Biochemist: A helical glutamate stands out at this site, ringed by the antibody's heavy-chain loops. It belongs to our target, a sigma factor-like helix-turn-helix DNA-binding protein from Enterobacterales.

The target sequence is: MFDPSITERLEGAFPELSKKQLEVSTLYALGASYDVIAESCHLSPSTVKTYLKRSTKSLNLESNDALRTAILLRSFLLVINK

The starting antibody Fv is: VH: QVQLQESGPGLVKPSETLSLTCTVSGFDITIYQLHWVRQAPGKGLEWLGVIGFWGMTHYNTPFTSRLTISVDTSKNQFSLKLSSVTAADTAVYYCARLADHALEHWGQGTLVTVSS VL: EIVLTQSPDFQSVTPKEKVTITCRASQSIDEDLHWYQQKPDQSPKLLIKHASTLVSGIPSRFSGSGSGTDFTLTINSLEAEDAATYYCQQSDQLPYTFGQGTKLEIK

Folding the sequences together gives this model.
């Protein structure tokens, strides 16, 4: 039996996001600061802001608050359906 | 391991609907993305669309009015329907599973010819 | 949508020589670029993911480099079995797009 990793499960829920956009946006939704995200993903804080903006646009959303909500909601639906 | 296999009629008349199935094994079809790609004879690869978690779909712009991608979890099958076909839709059709944001596993492909 | 342009379209190369194929993106795609090999009458086969990560089971003579808009696939010491068409593909945004392909012949 093959059991997928958490990363593979999240990947499936966000076809709109690139690998880096998903990584950055997930940390953001968990409440990490731009500096913490930058350190964790080996990016500059300005690059983190760019990824969040692109993620928001890819999901056709209006704000970082909406992005956080979308990440959390789809992740939650993934958990309760499994 | 991961296996994908396309199947379908091979020949479709113009203006009718092309209907294909991708039968899969070795991964959980309820959470992984499945992509469809086609290749006209002697031409390059063209991305058609994706189906992901909860059946969320995205289609390439030229196909938004004609393409439907769906999943039947009870049969481990993904389906592609392309309506109003013309000779330009003649191609080998592939299904592929996304892993780590790359199309890692591909079916063998199935040729569909649109001819009167 | 993001256009990927490969160069050259076609290349004939003597075995054991080095081959370089390029892929240029119409806008930055970071490292979200992948390389596929397709032999006649076969499905594409993933070689390199994320610009430079060699896929398990692929010979080490294949390597990839680049980020942003300019990417390179390199085949060191070409083997006869490497005769194929090579495609780049981006996963930075939907729709996914492929380069037009580079056909590689040995001789």
């Amino acid at each position: 039996m093959f059991d997928p990793s958490i990363t593979e499960r999240l990947e499936g829920a966000f076809p709109e996001l690139s690998k880096k956009q998903l990584e950055v946006s997930t940390l953001y939704a968990l409440g990490a600061s731009y500096d913490v995200i930058a350190e964790s993903c080996h990016l500059s804080p300005s690059t983190v802001k760019t990824y969040l903006k692109r993620s928001t646009k890819s999901l056709n959303l209006e704000s970082n608050d909406a992005l956080r909500t979308a990440i959390l909601l789809r992740s939650f639906l993934l958990v309760i359906n499994k | 391991q991961v296996q994908l296999q396309e199947s379908g009629p091979g020949l479709v008349k113009p203006s009718e609907t092309l209907s294909l199935t991708c039968t899969v094994s070795g991964f959980d079809i309820t959470i992984y993305q499945l992509h469809w790609v086609r290749q006209a004879p002697g031409k390059g690869l063209e991305w058609l669309g994706v189906i992901g978690f909860w059946g969320m779909t995205h289609y390439n712009t030229p196909f938004t009015s004609r393409l439907t991608i769906s999943v039947d979890t009870s049969k481990n099958q993904f389906s592609l329907k392309l309506s109003s076909v013309t000779a330009a839709d003649t191609a080998v059709y592939y299904c592929a599973r996304l892993a780590d944001h790359a199309l890692e596993h591909w079916g063998q492909g199935t040729l569909v010819t649109v001819s009167s | 949508e993001i256009v990927l342009t490969q160069s050259p379209d076609f290349q004939s190369v003597t075995p054991k020589e080095k081959v370089t194929i390029t892929c240029r993106a119409s806008q930055s795609i970071d490292e979200d670029l992948h390389w596929y090999q397709q032999k006649p009458d076969q499905s594409p086969k993933l070689l390199i993911k994320h610009a430079s990560t060699l896929v398990s089971g692929i010979p080490s003579r294949f390597s990839g480099s680049g980020s942003g808009t300019d990417f390179t696939l390199t085949i060191n010491s070409l083997e006869a079995e490497d005769a194929a068409t090579y495609y780049c593909q981006q996963s930075d945004q939907l729709p996914y797009t492929f380069g037009q392909g580079t056909k590689l012949e040995i001789k």

Structural biologist: Every structure and effect here comes from comparing computed predictions, not from measurement. Numbering is sequential along each chain; H: and L: mark the heavy and light chains, and unprefixed residues, like that glutamate, Glu11, are the target's. Each step is compared with the baseline, the best design so far.

Biochemist: Does H:aspartate 28 to tryptophan, with H:histidine 101 to isoleucine, push affinity up or down?

Structural biologist: Far down, by prediction. H:His101 in CDR-H3 hydrogen-bonds to Glu11 and the backbone of Leu17 and Lys19, whereas H:Asp28 has no consistent contact. The variant has no reliable pose. Losing histidine's polar ring is the likelier cause, though the substitutions aren't separated.

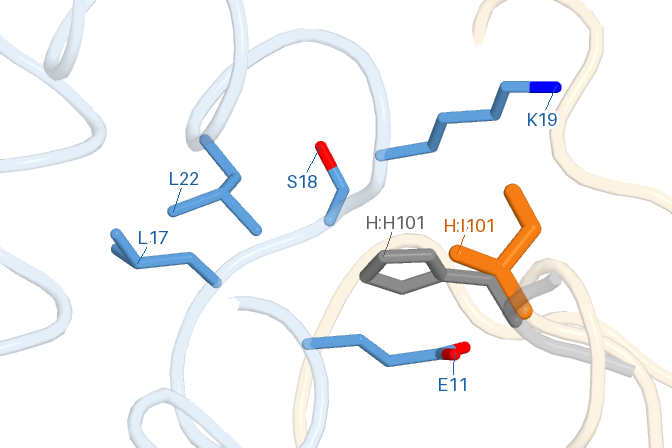
H:histidine 101 to isoleucine, overlaid on the baseline pose near Glu11 and Lys19, with the old side chain gray, the new orange and target residues blue. Dashes in these pictures mark polar contacts in a single prediction; the text follows the consensus of the predictions, so the two can differ.

Biochemist: What's the likely effect of L:leucine 94 to arginine?

Structural biologist: Likely a large loss in binding. This CDR-L3 leucine rests against Pro15 and Glu16. With arginine the complex can't be placed confidently, so I can only infer that a long, charged chain fits poorly, despite the nearby acid.

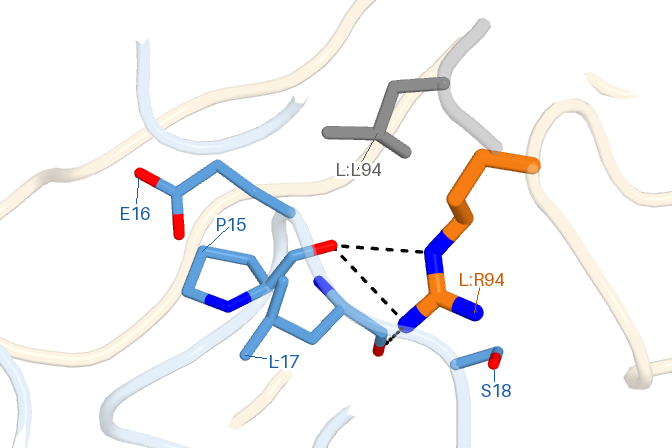
L:leucine 94 to arginine, beside Pro15 and Glu16.

Biochemist: Does binding get worse or better with H:glycine 52 to alanine?

Structural biologist: Most likely neither. The CDR-H2 glycine grazes Gly12, while alanine's methyl meets Pro15. But H:His58 loses Pro15, and H:Trp54 trades Asn81 for Arg74, so the changes may cancel.

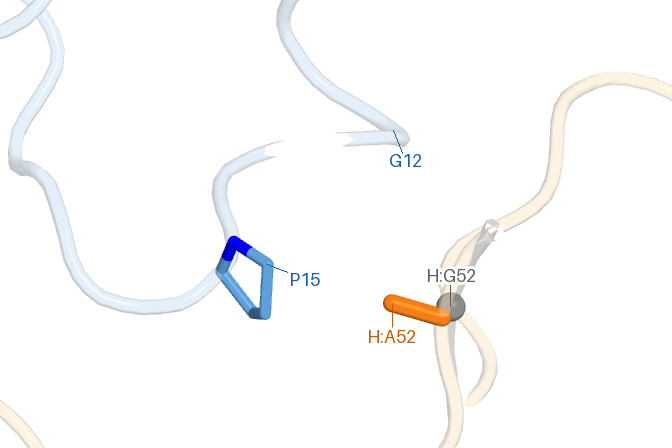
H:glycine 52 to alanine, beside Gly12 and Pro15.

Biochemist: Does H:isoleucine 29 to leucine, with H:tryptophan 54 to leucine, improve complementarity?

Structural biologist: No, predicted binding is about the same. Neither residue at H:29 makes steady contact. At H:54, leucine keeps Asn81 but gives up Leu77, suggesting the large ring is dispensable.

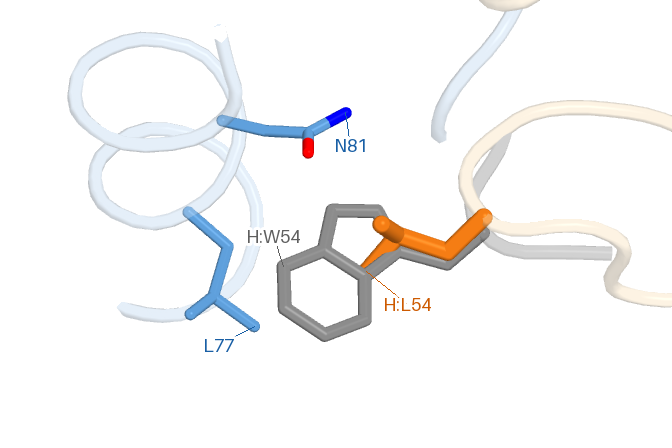
H:tryptophan 54 to leucine, beside Leu77 and Asn81.

Biochemist: How would H:histidine 101 to asparagine, with L:serine 91 to asparagine, change engagement?

Structural biologist: It greatly weakens modelled engagement, leaving no trustworthy pose. L:Ser91 only brushes Ser18, while H:His101 nestles against Glu11, Ser18 and Lys19. Asparagine can hydrogen-bond but may lack the ring's reach and shape; either substitution could contribute.

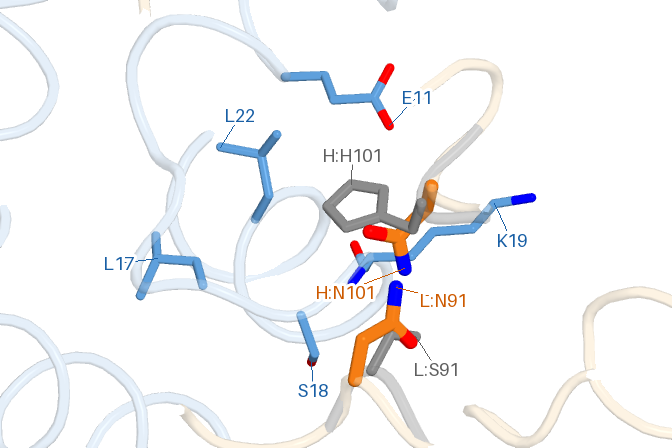
H:histidine 101 and L:serine 91, each to asparagine, overlaid on the baseline pose near Glu11 and Ser18.

Biochemist: Does H:glutamine 33 to tryptophan improve recognition?

Structural biologist: No, predicted recognition worsens sharply. This CDR-H1 glutamine hydrogen-bonds to Glu11's backbone and lies against Gly12 and Pro15. Tryptophan yields no dependable pose, plausibly because an indole is too bulky so near the target's main chain.

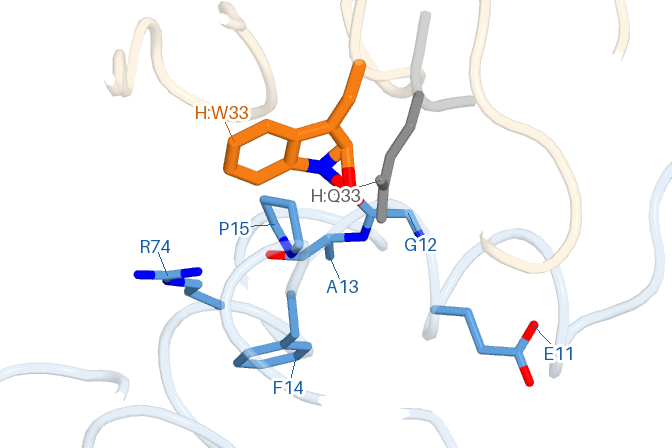
H:glutamine 33 to tryptophan, beside Glu11, Gly12 and Pro15.

Biochemist: Which way does H:methionine 56 to glutamine push affinity?

Structural biologist: Up, in the prediction, so it enters the baseline. Methionine in CDR-H2 leans on Ala13 and Arg74; glutamine instead hydrogen-bonds to Ala13's backbone and touches Pro15. That bond may outweigh the packing lost between H:Phe53 and Leu77 and between L:Asp30 and Tyr51.

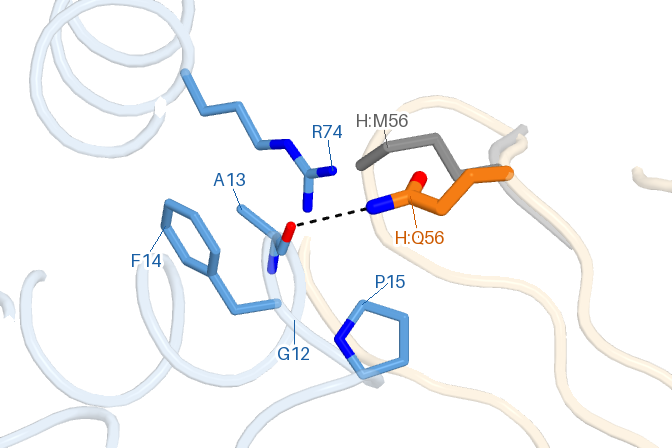
H:methionine 56 to glutamine, beside Ala13, Pro15 and Arg74.

Biochemist: What should I expect from H:leucine 98 to tyrosine?

Structural biologist: Likely a large loss in binding. The CDR-H3 leucine sits against Glu11, and the variant finds no convincing pose. Tyrosine's longer, rigid side chain may crowd this spot.

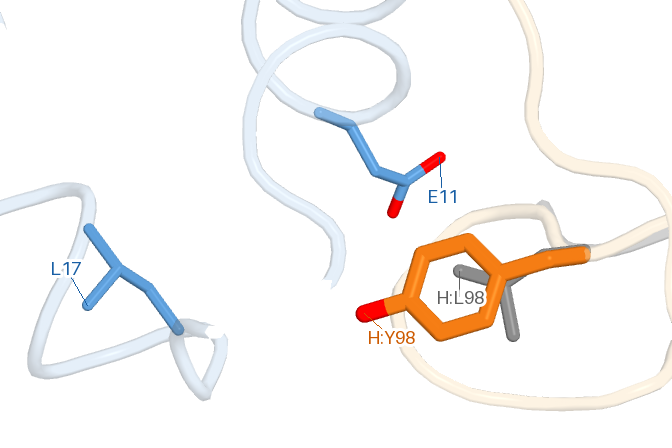
H:leucine 98 to tyrosine, overlaid on the baseline pose near Glu11 and Leu17.

Biochemist: Is binding worse or better with H:leucine 98 to valine plus L:aspartate 92 to glycine?

Structural biologist: Most likely neither. Valine still reaches Glu11, and L:Asp92 only skims Ser18, Gln21 and Arg54 in this baseline, so glycine seems to sacrifice little. H:His101 loses its bonds to the Leu17 and Lys19 backbone without evident cost.

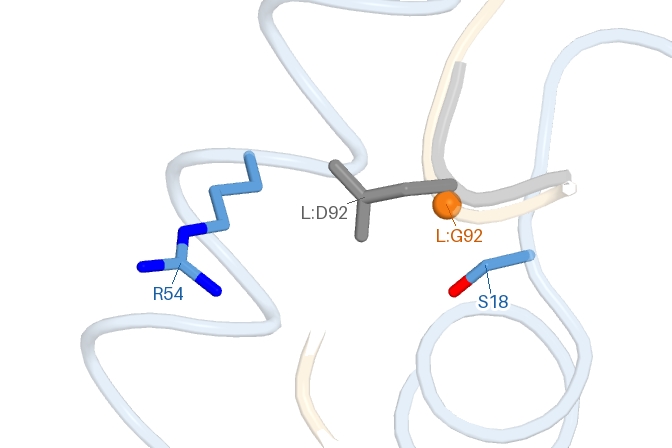
L:aspartate 92 to glycine, beside Ser18 and Arg54.

Biochemist: Does H:alanine 99 to serine improve complementarity?

Structural biologist: No, computed binding is essentially unchanged. Both small side chains only graze Glu11, and a new contact between H:Trp54 and Ala13 brings no clear benefit.

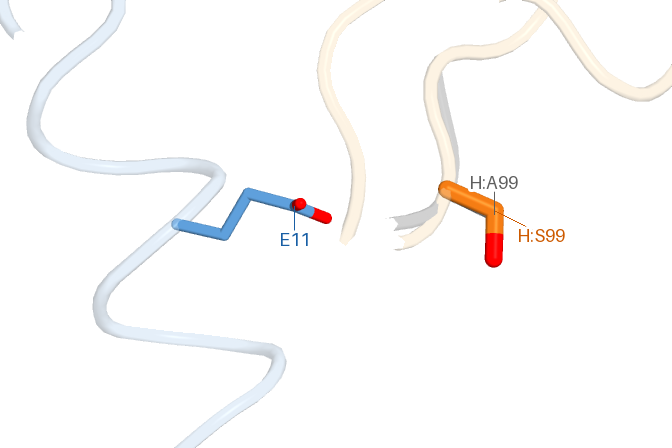
H:alanine 99 to serine, beside Glu11.

Biochemist: How would H:aspartate 100 to serine change engagement?

Structural biologist: It leaves predicted engagement about level. Aspartate forms a salt bridge with Lys19 but also lies near the negative Glu11. Serine removes attraction and repulsion together, perhaps an even trade, and keeps the main-chain bond to Glu11. H:His101 again lets go of the Leu17 and Lys19 backbone.

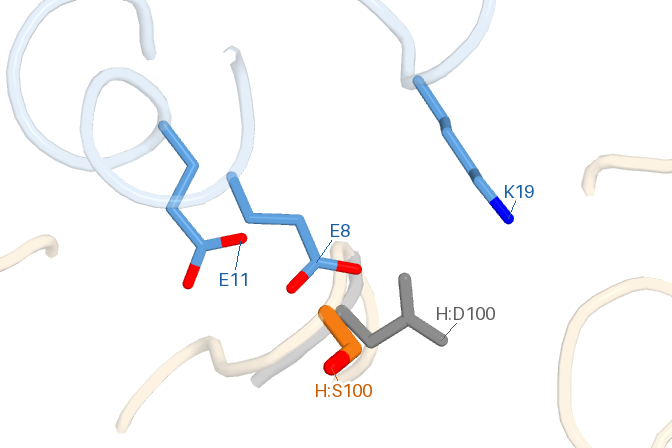
H:aspartate 100 to serine, beside Glu11 and Lys19.

Biochemist: Does H:glycine 52 to alanine, with H:tryptophan 54 to glutamate, confer better recognition?

Structural biologist: Yes, predicted recognition improves, and both join the baseline. Alanine settles against Pro15, while glutamate replaces tryptophan's packing on Leu77, Leu78 and Asn81 with a hydrogen bond to Asn81. H:Phe53 and L:Asp30 regain their lost packing, though H:Val50 leaves Pro15 and H:His58 loses its bond to Glu16. Alanine alone is neutral in the starting design, so the gain may reflect glutamate or the combination.

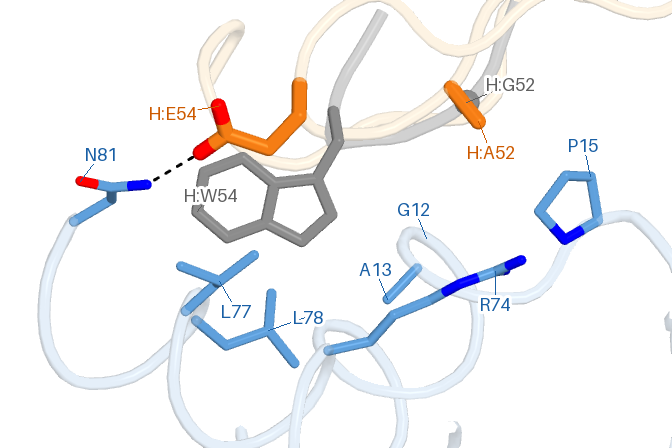
H:tryptophan 54 to glutamate and H:glycine 52 to alanine, beside Pro15, Leu77 and Asn81.

Biochemist: Does reverting H:glutamine 56 to methionine push affinity up or down?

Structural biologist: Neither direction, the prediction suggests, so glutamine stays. Both touch Pro15 here; glutamine now hydrogen-bonds to Arg74, while methionine lies against it. Glutamine's earlier advantage apparently depends on its neighbours.

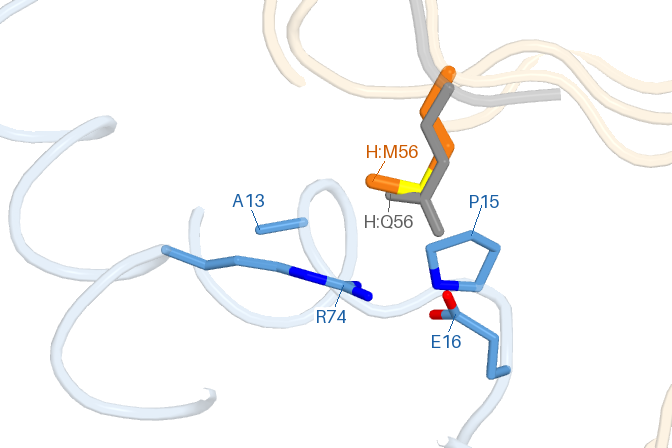
H:glutamine 56 to methionine, beside Pro15 and Arg74.

Biochemist: What's the likely effect of H:alanine 99 to serine on this baseline?

Structural biologist: Likely a gain in binding, and it is carried forward. Serine still scarcely reaches Glu11. Elsewhere, Glu8 gains a hydrogen bond from H:Tyr32 and loses a salt bridge with H:Arg97. These contacts don't explain why a previously neutral substitution now helps.

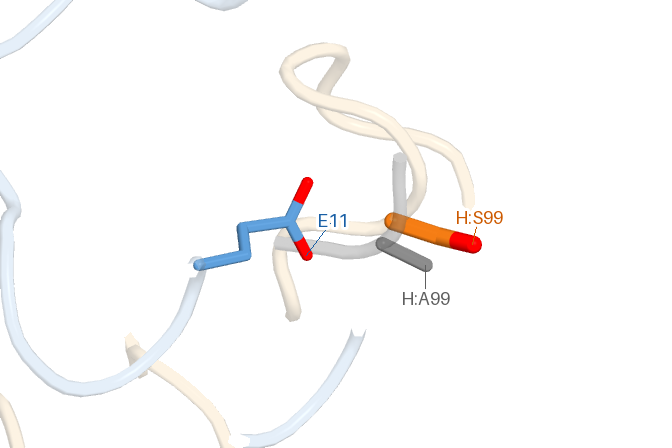
H:alanine 99 to serine, with Glu11 nearby.

Biochemist: Does binding get worse or better with L:aspartate 30 to arginine?

Structural biologist: Much worse, by prediction. Either residue at this CDR-L1 position packs against Tyr51 and hydrogen-bonds to it. But aspartate's salt bridge with Arg54 becomes two neighbouring positive charges, which points to repulsion as the cause.

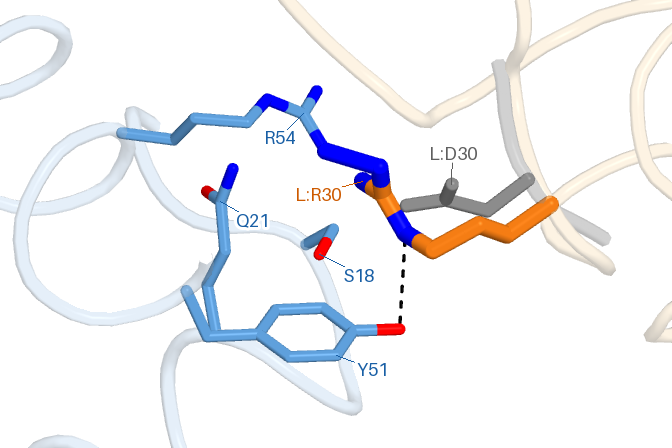
L:aspartate 30 to arginine, beside Tyr51 and Arg54.

Biochemist: Does H:histidine 101 to glutamine, with L:histidine 50 to tyrosine, improve complementarity?

Structural biologist: No, expected binding worsens greatly, and no credible pose emerges. Both histidines lie against Lys19, and H:His101 also bonds to Glu11. Glutamine may not reproduce that geometry, or tyrosine may crowd the lysine; the pair leaves this open.

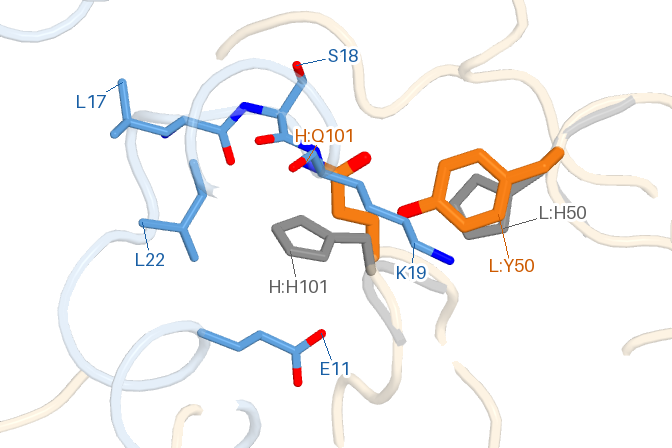
H:histidine 101 to glutamine and L:histidine 50 to tyrosine, overlaid on the baseline pose near Glu11 and Lys19.

Biochemist: Which design comes out best overall?

Structural biologist: The one carrying H:Ala52, H:Glu54, H:Gln56 and H:Ser99. It has a confidently modelled interface and is predicted to bind far better than the start.

Its sequence is: VH: QVQLQESGPGLVKPSETLSLTCTVSGFDITIYQLHWVRQAPGKGLEWLGVIAFEGQTHYNTPFTSRLTISVDTSKNQFSLKLSSVTAADTAVYYCARLSDHALEHWGQGTLVTVSS VL: EIVLTQSPDFQSVTPKEKVTITCRASQSIDEDLHWYQQKPDQSPKLLIKHASTLVSGIPSRFSGSGSGTDFTLTINSLEAEDAATYYCQQSDQLPYTFGQGTKLEIK

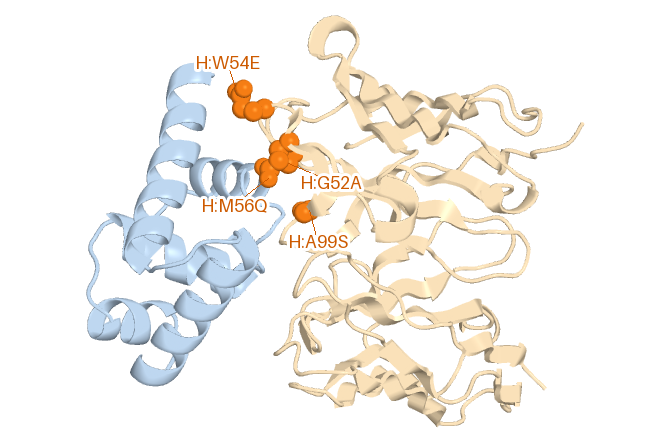
The final complex, target pale blue and binder pale orange, with side chains that differ from the start as orange spheres.

Biochemist: So what does this target want from a binder?

Structural biologist: The predictions favor a close fit along Glu11 to Lys19: hydrogen bonds from H:Gln33, H:His101 and the H:Phe53 backbone, with aliphatic side chains at H:98 and L:94. They also favor an acid at L:30, facing Arg54. CDR-H2 leaves room for adjustment, with alanine at H:52 and polar residues at H:54 and H:56 doing well together, while serine at H:99 helps only in context.

They argue against large aromatics at H:33 and H:98, and arginine at L:30 or L:94. Replacing H:His101 also looks risky, although each such variant carries a second substitution.